# Designing a nanobody against a MaoC-like dehydratase domain

The target is the N-terminal of MaoC-like dehydratase domain-containing protein from unclassified Elusimicrobiota.

Target sequence: MTVLTPAQVLAMIPQQRPMRFIEDILEIDEEHIIGTYVWKPEDCAGYSAAGLVVPPFKLIEMSAQVGSVAWCIYQMSLRIPVEEVSQLIGFFTQLEQGVFVHPVRAGETVACQGTFDGEGYFRTNKILSRVEMQVMGGPHDGLAVFSGLISGVWVPKTRSRPRAR

Starting nanobody, numbered sequentially along the chain: QVQLQESGGGLVQPGGSLRLSCTASESKGRIFLTGWYRQISGKERELVARINSGSGYTDYSDSVKGRFTITRDNTKNTVYLQMNSLKRGDTAVYYCNAGLARNRELYSIWGQGTQVTVSS

Predicted structure:
């Protein structure tokens, strides 16, 4: 079994444009993850009259991609062969204690940290992570954006879902 | 402690070119996003260009698209801004900004700035 690098984890994340909201993993280990994304004008299209504010649900999705998807891939890779991890797909299952603080605008970079602080855990194919997001750089550097408990579960890709073969 | 050193500013005529450099003094921790900002006299600091060190993704303000190019050399911890077809409106102090992660902490650091003056 091989411990995955940040680049290898990123390559295994299934979400694609326009719904990929993690560009880099700055730190990742058994105790935490830090992922980042630079928000773009096209991410804001159709949400506000000016198209400049990131929709809150996309901030939730970023937190799930960092604290549930990416981090769970890493956690599983420590326990099973990477070939087996690649046969699984993750589902976002729960958000608890979600709080939005400051809005995010097009052009801003957001960092999301996932930890097991408080109620968090990883067990077999399930993760519950405490996520905290903040703005990086510019006039709003360090401002809190969103926090909550994000959970996901990982199941085989070939479960009873119809598709072409 | 990481410090950013800008260089390459100066006086140039309209239509001319300059190349700015931003070099990080150390590489402990992960530097993930480097950008150039400028402050035109009497205005707020504004984004000019940025590059994601991981993906290589670049972004530009509308006012510089097609004229400025941001690139990086990871072997030298250096990011460059090539400025072509300079206009009087590009006169400003140009600042490098970088994000850094180290030991579960996030830092944003700024250079001291380099003056670019476009004048005939």
């Amino acid at each position: 079994m091989t411990v995955l690098t940040p680049a290898q984890v990123l390559a295994m994340i299934p979400q694609q444009r326009p719904m990929r909201f993690i560009e880099d993993i700055l730190e990742i280990d058994e105790e935490h993850i830090i992922g980042t994304y630079v928000w773009k004008p096209e991410d804001c299209a159709g949400y506000s009259a000016a198209g400049l504010v990131v929709p809150p649900f996309k901030l939730i999705e970023m937190s799930a991609q960092v604290g549930s998807v990416a981090w769970c891939i890493y956690q599983m890779s420590l326990r099973i062969p990477v070939e087996e991890v690649s046969q699984l797909i993750g589902f976002f299952t729960q958000l608890e204690q979600g709080v939005f603080v400051h809005p995010v605008r097009a052009g801003e970079t957001v960092a999301c940290q996932g930890t097991f602080d408080g109620e968090g855990y990883f067990r077999t194919n399930k993760i519950l992570s405490r996520v905290e997001m903040q703005v990086m750089g510019g006039p709003h550097d360090g401002l809190a954006v969103f926090s909550g408990l994000i959970s996901g579960v990982w199941v085989p890709k070939t479960r009873s879902r119809p598709r072409a073969r | 402690q990481v410090q950013l050193q800008e260089s390459g500013g100066g006086l140039v005529q309209p239509g001319g070119s300059l190349r700015l450099s931003c070099t990080a003094s150390e590489s402990k921790g992960r530097i993930f996003l480097t950008g150039w900002y400028r402050q035109i006299s009497g205005k707020e600091r504004e984004l000019v260009a940025r590059i994601n060190s991981g993906s290589g993704y670049t972004d530009y303000s509308d006012s510089v698209k097609g004229r400025f190019t941001i690139t990086r050399d990871n072997t030298k911890n250096t990011v460059y801004l090539q400025m072509n077809s300079l206009k009087r409106g590009d006169t400003a102090v140009y600042y490098c900004n970088a994000g850094l992660a180290r030991n579960r902490e996030l830092y944003s650091i700024w250079g001291q700035g380099t003056q670019v003056t476009v004048s005939s």

Every structure and binding outcome here comes from computation, not measurement.

## CDR3 beside the target's M136 and L26

Q: The binder's G99, in CDR3, only grazes the target's M136. What does G99->Y do?

A: Predicted affinity is lower than for the starting design, and the model cannot place the binder with confidence. A tyrosine ring may not fit here, or the loop may need glycine's flexibility.

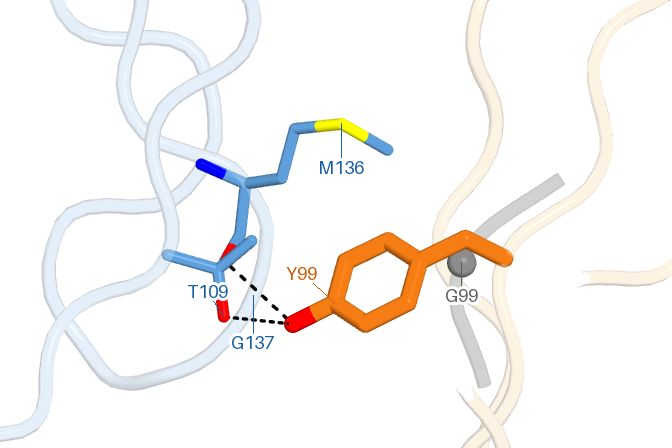
G99->Y near the target's T109, M136 and G137, with the old side chain gray, the new one orange and target residues blue. Here and below, any dashes link polar atoms that lie close in one sampled model; the description keeps to bonds found in a majority of the models.

Q: The binder's A101, also in CDR3, rests against the target's L26. What happens with A101->G?

A: Again predicted affinity is lower than at the start, and no reliable pose emerges. Losing the methyl group probably removes a small hydrophobic contact and loosens the loop.

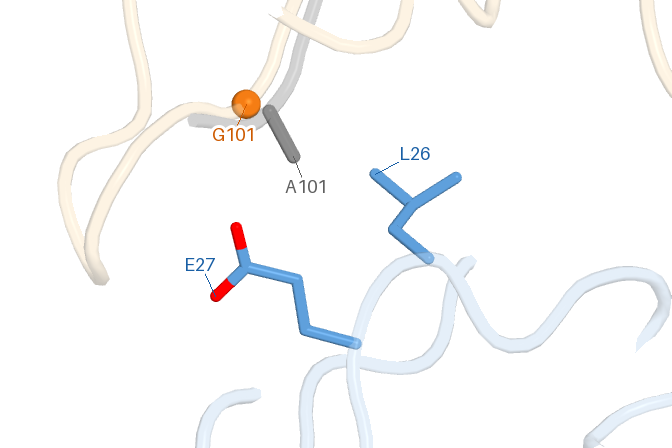
A101->G beside the target's L26 and E27.

## CDR2 and CDR3 across the target's strands

Q: In the binder, CDR2's N52 brushes the target's D24, while CDR3's E105 has no steady partner. How does N52->D + E105->S fare?

A: Predicted affinity is higher, so this becomes the best design so far. D52 packs against the target's V38, though it sits near the like charge of E23, and S105 has no steady contact either. The binder's L33 gains contact with the target's M136, S55 meets E23, and Y37 hydrogen-bonds to the backbone of G138. Snugger seating may explain the gain, but neither change can be credited alone.

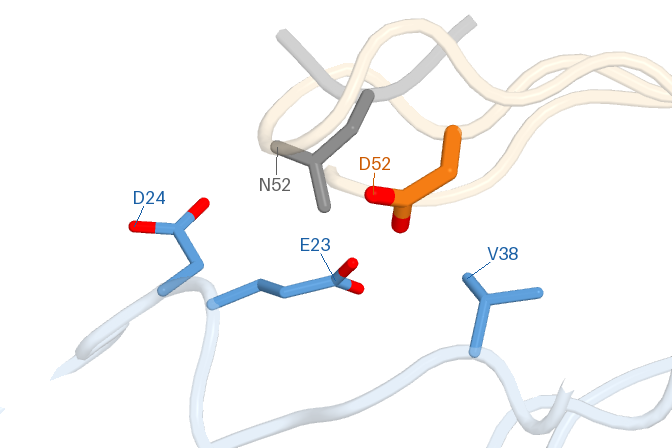
N52->D among the target's E23, D24 and V38.

Q: The binder's D59 in CDR2 lightly touches the target's G107, and its L106 in CDR3 packs against I34, A111, Q134 and M136. What about D59->T + L106->P?

A: The pair has lower predicted affinity than the best design so far. T59 only skims the target's V38, and P106 no longer reaches M136. Despite some new contacts elsewhere, the binder's F32 also lets go of the target's T36 and M136. Thinner hydrophobic packing is a plausible cause.

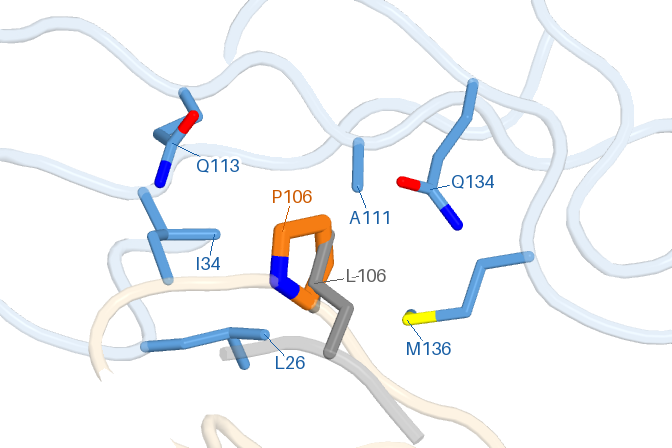
L106->P with the target's I34, A111, Q134 and M136.

Q: The backbone of the binder's R102, in CDR3, hydrogen-bonds to the target's E27. What follows from R102->Y?

A: Predicted affinity is much lower, and the change is dropped. Y102 keeps the backbone bond. The binder's CDR2 gains contacts with the target's E23 and D24, but its F32 and L33 lose T36 and M136, respectively. That lost packing, or having one less positive charge near an acidic surface, may be responsible.

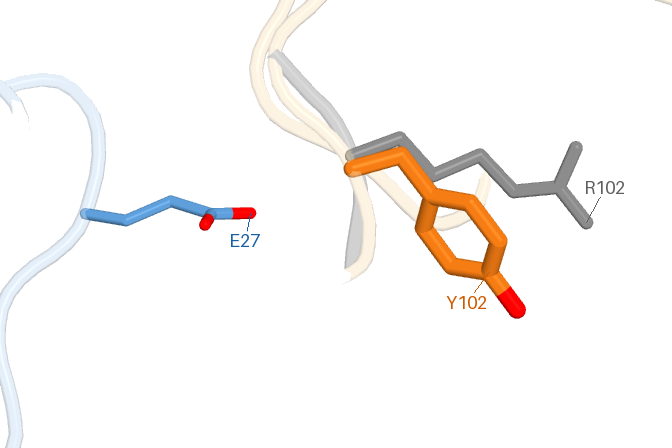
R102->Y next to the target's E27.

## CDR1 and CDR2 around the target's D24 and L26

Q: The binder's G29 in CDR1 has no steady contact, and its G54 in CDR2 just reaches the target's D24. What does G29->A + G54->K bring?

A: Predicted affinity is much higher, and both changes join the best design so far. K54 lies against the target's D24 and forms a salt bridge with it, while A29 stays without a partner. Farther off, the binder's Y37, N97 and S108 gain contacts with the target's P139, G138 and D141, though S55 and A101 lose theirs with E23 and E27. The charge pair is the likeliest explanation, but alanine could also steady CDR1.

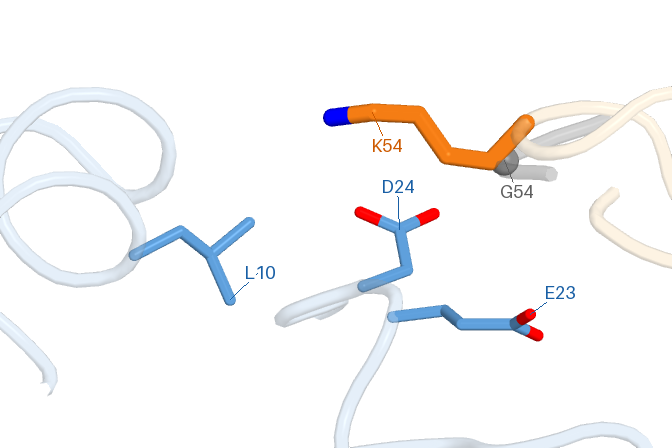
G54->K beside the target's E23 and D24.

Q: The binder's R30 in CDR1 forms a salt bridge with the target's D24 and packs against L26. Its R50 in CDR2 hydrogen-bonds to the backbone of the target's G107. What comes of R30->Q + R50->G?

A: The result is far lower predicted affinity. The pose shifts, Q30 only brushes the target's L26 and E27, and G50 holds nothing steadily. The binder's K54 loses its salt bridge too, and its Y37 and N97 lose contacts with the target's P139 and G138. One or both arginines probably help orient the binder.

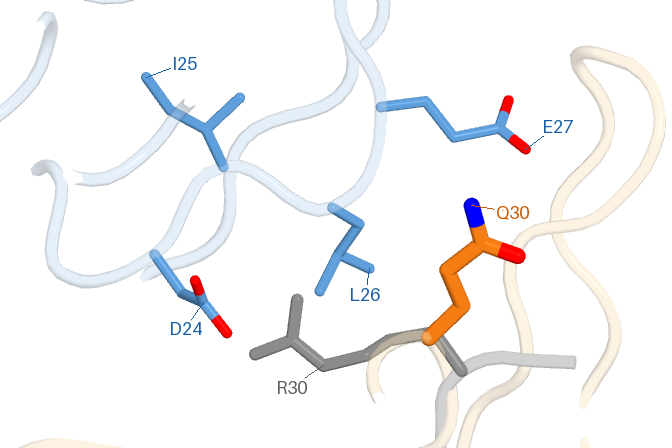
R30->Q near the target's D24, L26 and E27.

Q: The binder's F32, in CDR1, lies across the target's L26, T36 and M136. How does F32->M compare?

A: Its predicted affinity is lower. M32 keeps the target's L26 and M136 but misses T36. A few contacts appear elsewhere, while the binder's S108 loses a hydrogen bond to the target's D141. A broad, rigid ring seems to cover this patch better than a flexible chain.

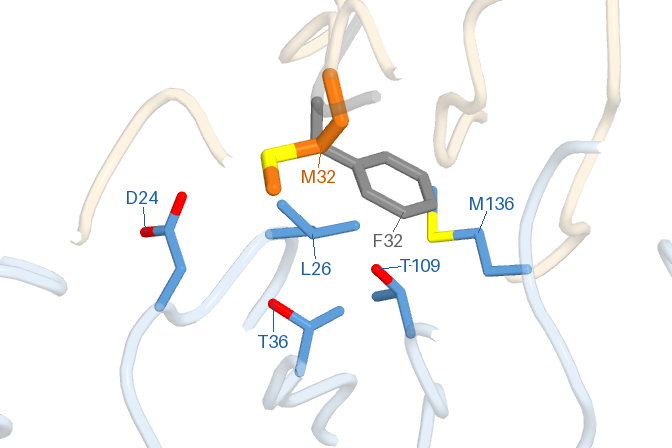
F32->M with the target's L26, T36 and M136.

## CDR3 along the target's E27 and D141

Q: In the best design so far, which now carries A29 and K54, the binder's R102 makes only glancing contact with the target's E27. What does R102->Y do here?

A: This time predicted affinity is higher, and Y102 is carried forward. Its backbone hydrogen-bonds to the target's E27, a bond that arginine makes in the earlier design but lacks in this one. Tyrosine may help position the loop, and K54 may make the lost charge affordable. The opposite outcomes show that a change's effect depends on the rest of the binder.

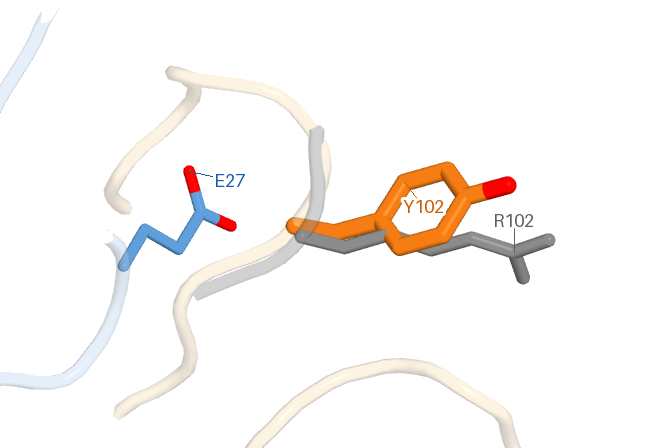
R102->Y shown with the target's E27.

Q: The binder's T34 in CDR1 has no steady contact, and the backbone of its N103 in CDR3 bonds to the target's E27. What is the effect of T34->V + N103->D?

A: Together they give lower predicted affinity. V34 finds no partner and D103 keeps the backbone bond. The binder's R104 gains the target's E31, while its D59 loses G107. These contacts explain little, though an aspartate near the target's E27 could be repelled.

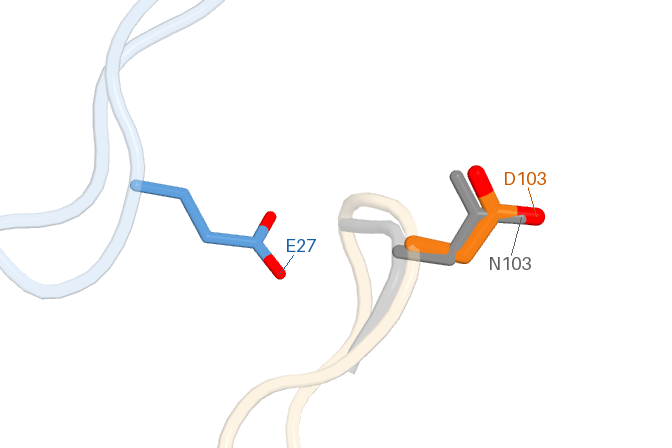
N103->D beside the target's E27.

Q: In CDR3, the binder's A101 touches the target's L26, and its S108 packs against D141 and hydrogen-bonds to it through both backbone and side chain. What happens with A101->K + S108->P?

A: Predicted affinity is far lower, with no dependable pose. Proline lacks serine's hydroxyl and backbone NH, so it cannot donate those bonds, and lysine may be too long and polar for alanine's spot. Either could be the cause.

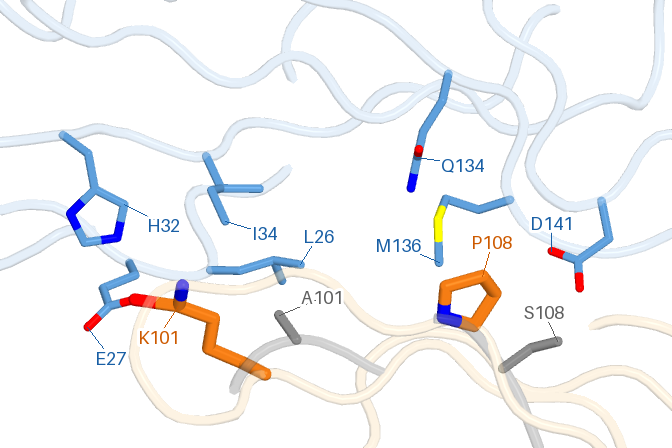
A101->K + S108->P with the target's L26, E27, M136 and D141.

## The binder's positive charges at the target's D24 and H32

Q: The binder's K54 forms a salt bridge with the target's D24, and its Y107 in CDR3 grazes M136 and D141. How does K54->N + Y107->N turn out?

A: Predicted affinity is much lower than for the best design so far. N54 still touches the target's D24 and bonds to the backbone of E23, while N107 only skims M136. The binder's S108 loses its backbone bond to the target's D141. A neutral hydrogen bond may be a poor substitute for the salt bridge, though losing the tyrosine could also matter.

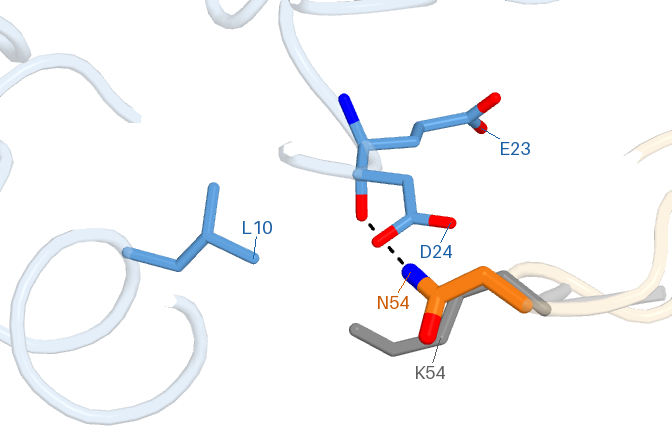
K54->N near the target's E23 and D24.

Q: The binder's K54 pairs with the target's D24. Its R104, in CDR3, packs against H32 and makes backbone bonds to E27 and Q113. What does K54->G + R104->G do?

A: Here too, predicted affinity is far lower. G54 scarcely reaches the target's D24, and G104 keeps the backbone bonds but loses H32. Contacts with the target's G138 and P139 also rearrange. Removing two positive side chains probably weakens attraction to this acidic face.

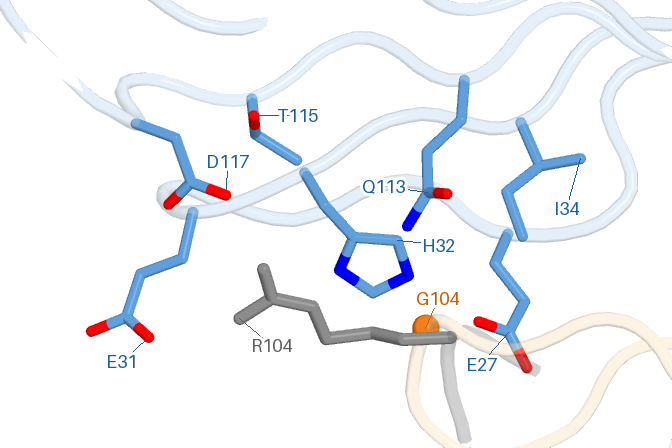
R104->G with the target's E27, H32 and Q113.

Q: The binder's N103 and R104 both bond through their backbones to the target's E27, and R104 also holds Q113 and H32. With K54 in place, what comes of N103->S + R104->G?

A: Much lower predicted affinity follows. Both positions keep their backbone bonds, but the contact with the target's H32 goes, as does the backbone bond from the binder's S108 to D141. Both designs with G104 fare poorly, suggesting that arginine's side chain matters, although neither tests it alone.

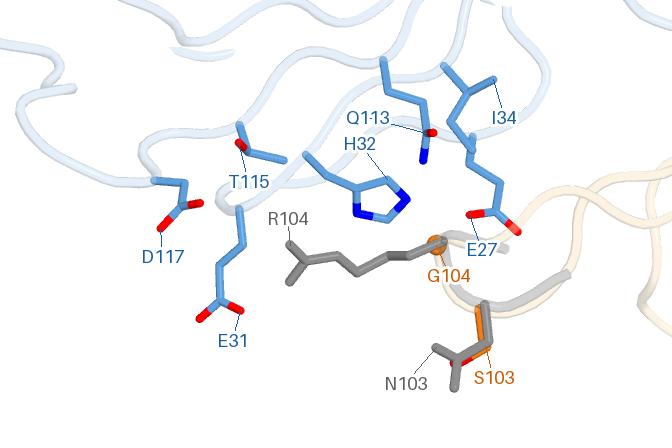
N103->S + R104->G beside the target's E27, H32 and Q113.

## The target's patch around I34 and M136

Q: The binder's R50 bonds to the backbone of the target's G107, and its L106 sits against I34, A111, Q134 and M136. What about R50->E + L106->Y?

A: This design's predicted affinity is far lower. Y106 keeps leucine's partners, but E50 merely brushes the target's G107, G137 and G138, and the binder's Y37 and N97 lose contacts with P139 and G138. Glutamate cannot donate arginine's hydrogen bond, which may account for the drop, though tyrosine's bulk could contribute.

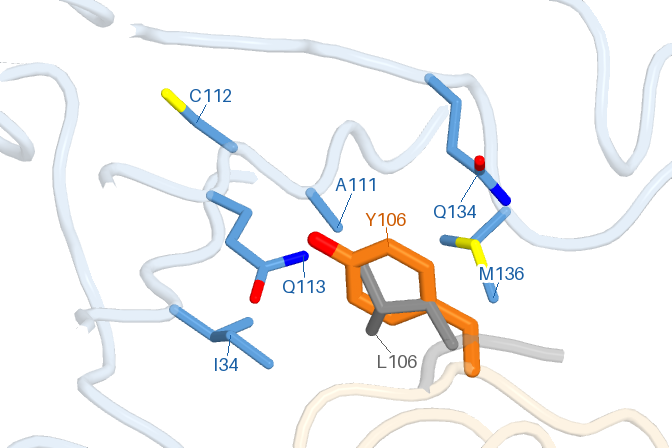
L106->Y with the target's I34, A111, Q134 and M136.

Q: The binder's L33 in CDR1 packs against the target's M136, as does its L106, which also covers I34, A111 and Q134. How does L33->M + L106->K fare?

A: Predicted affinity is much lower, and the model settles on no trustworthy pose. Burying lysine's charge on a largely nonpolar patch is probably costly, but methionine's share is unknown.

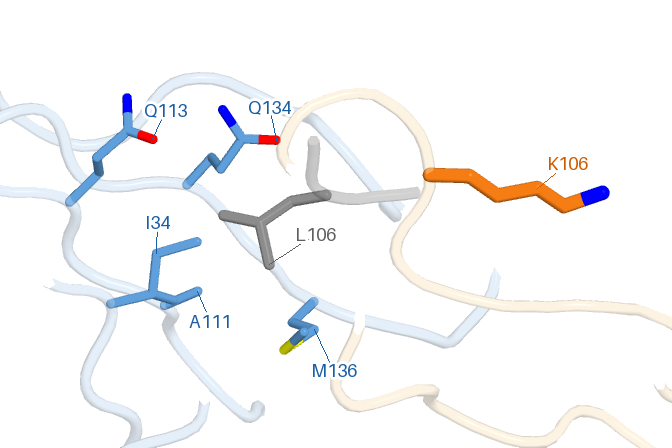
L106->K near the target's I34, A111, Q134 and M136.

## What this target wants from a binder

The best design overall carries G29->A + N52->D + G54->K + R102->Y + E105->S. Its modelled interface is confident, and its predicted affinity is much higher than at the start.

Its sequence: QVQLQESGGGLVQPGGSLRLSCTASESKARIFLTGWYRQISGKERELVARIDSKSGYTDYSDSVKGRFTITRDNTKNTVYLQMNSLKRGDTAVYYCNAGLAYNRSLYSIWGQGTQVTVSS

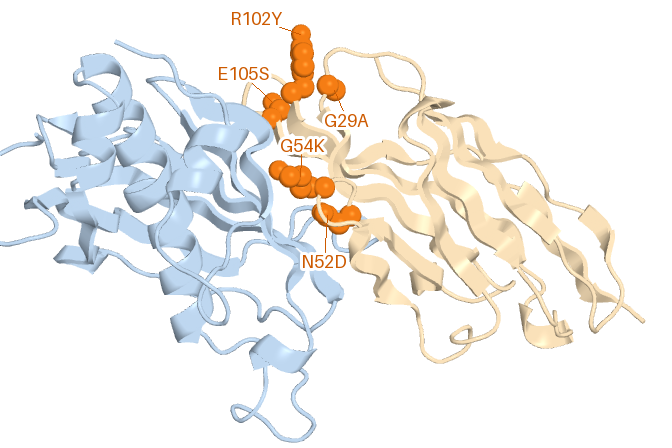
The whole final complex, with the target pale blue, the binder pale orange and side chains that differ from the start as orange spheres.

The predictions favor positive side chains facing the target's acidic strand, with the binder's R30 and K54 both pairing with D24. They also favor arginine at binder positions 50 and 104, against the target's G107 and H32, although all this evidence comes from paired changes.

Over the target's L26, I34, T36 and M136, they favor well-fitted hydrophobic side chains: the binder's aromatic F32, small A101, and leucines at 33 and 106. The binder's backbone at 102 to 104 bonds to the target's E27, with tyrosine preferred at 102 only in the design carrying A29 and K54. The binder's Y37, N97, S108 and W110 hold the target's loop from G138 to D141.

In the binder, the predictions argue against tyrosine at 99, glycine at 101 and methionine at 32. Less certainly, they warn against removing the positive charges at 30, 50, 54 and 104, adding an acid at 50 or 103, placing lysine on the hydrophobic patch, or putting proline at 106 or 108.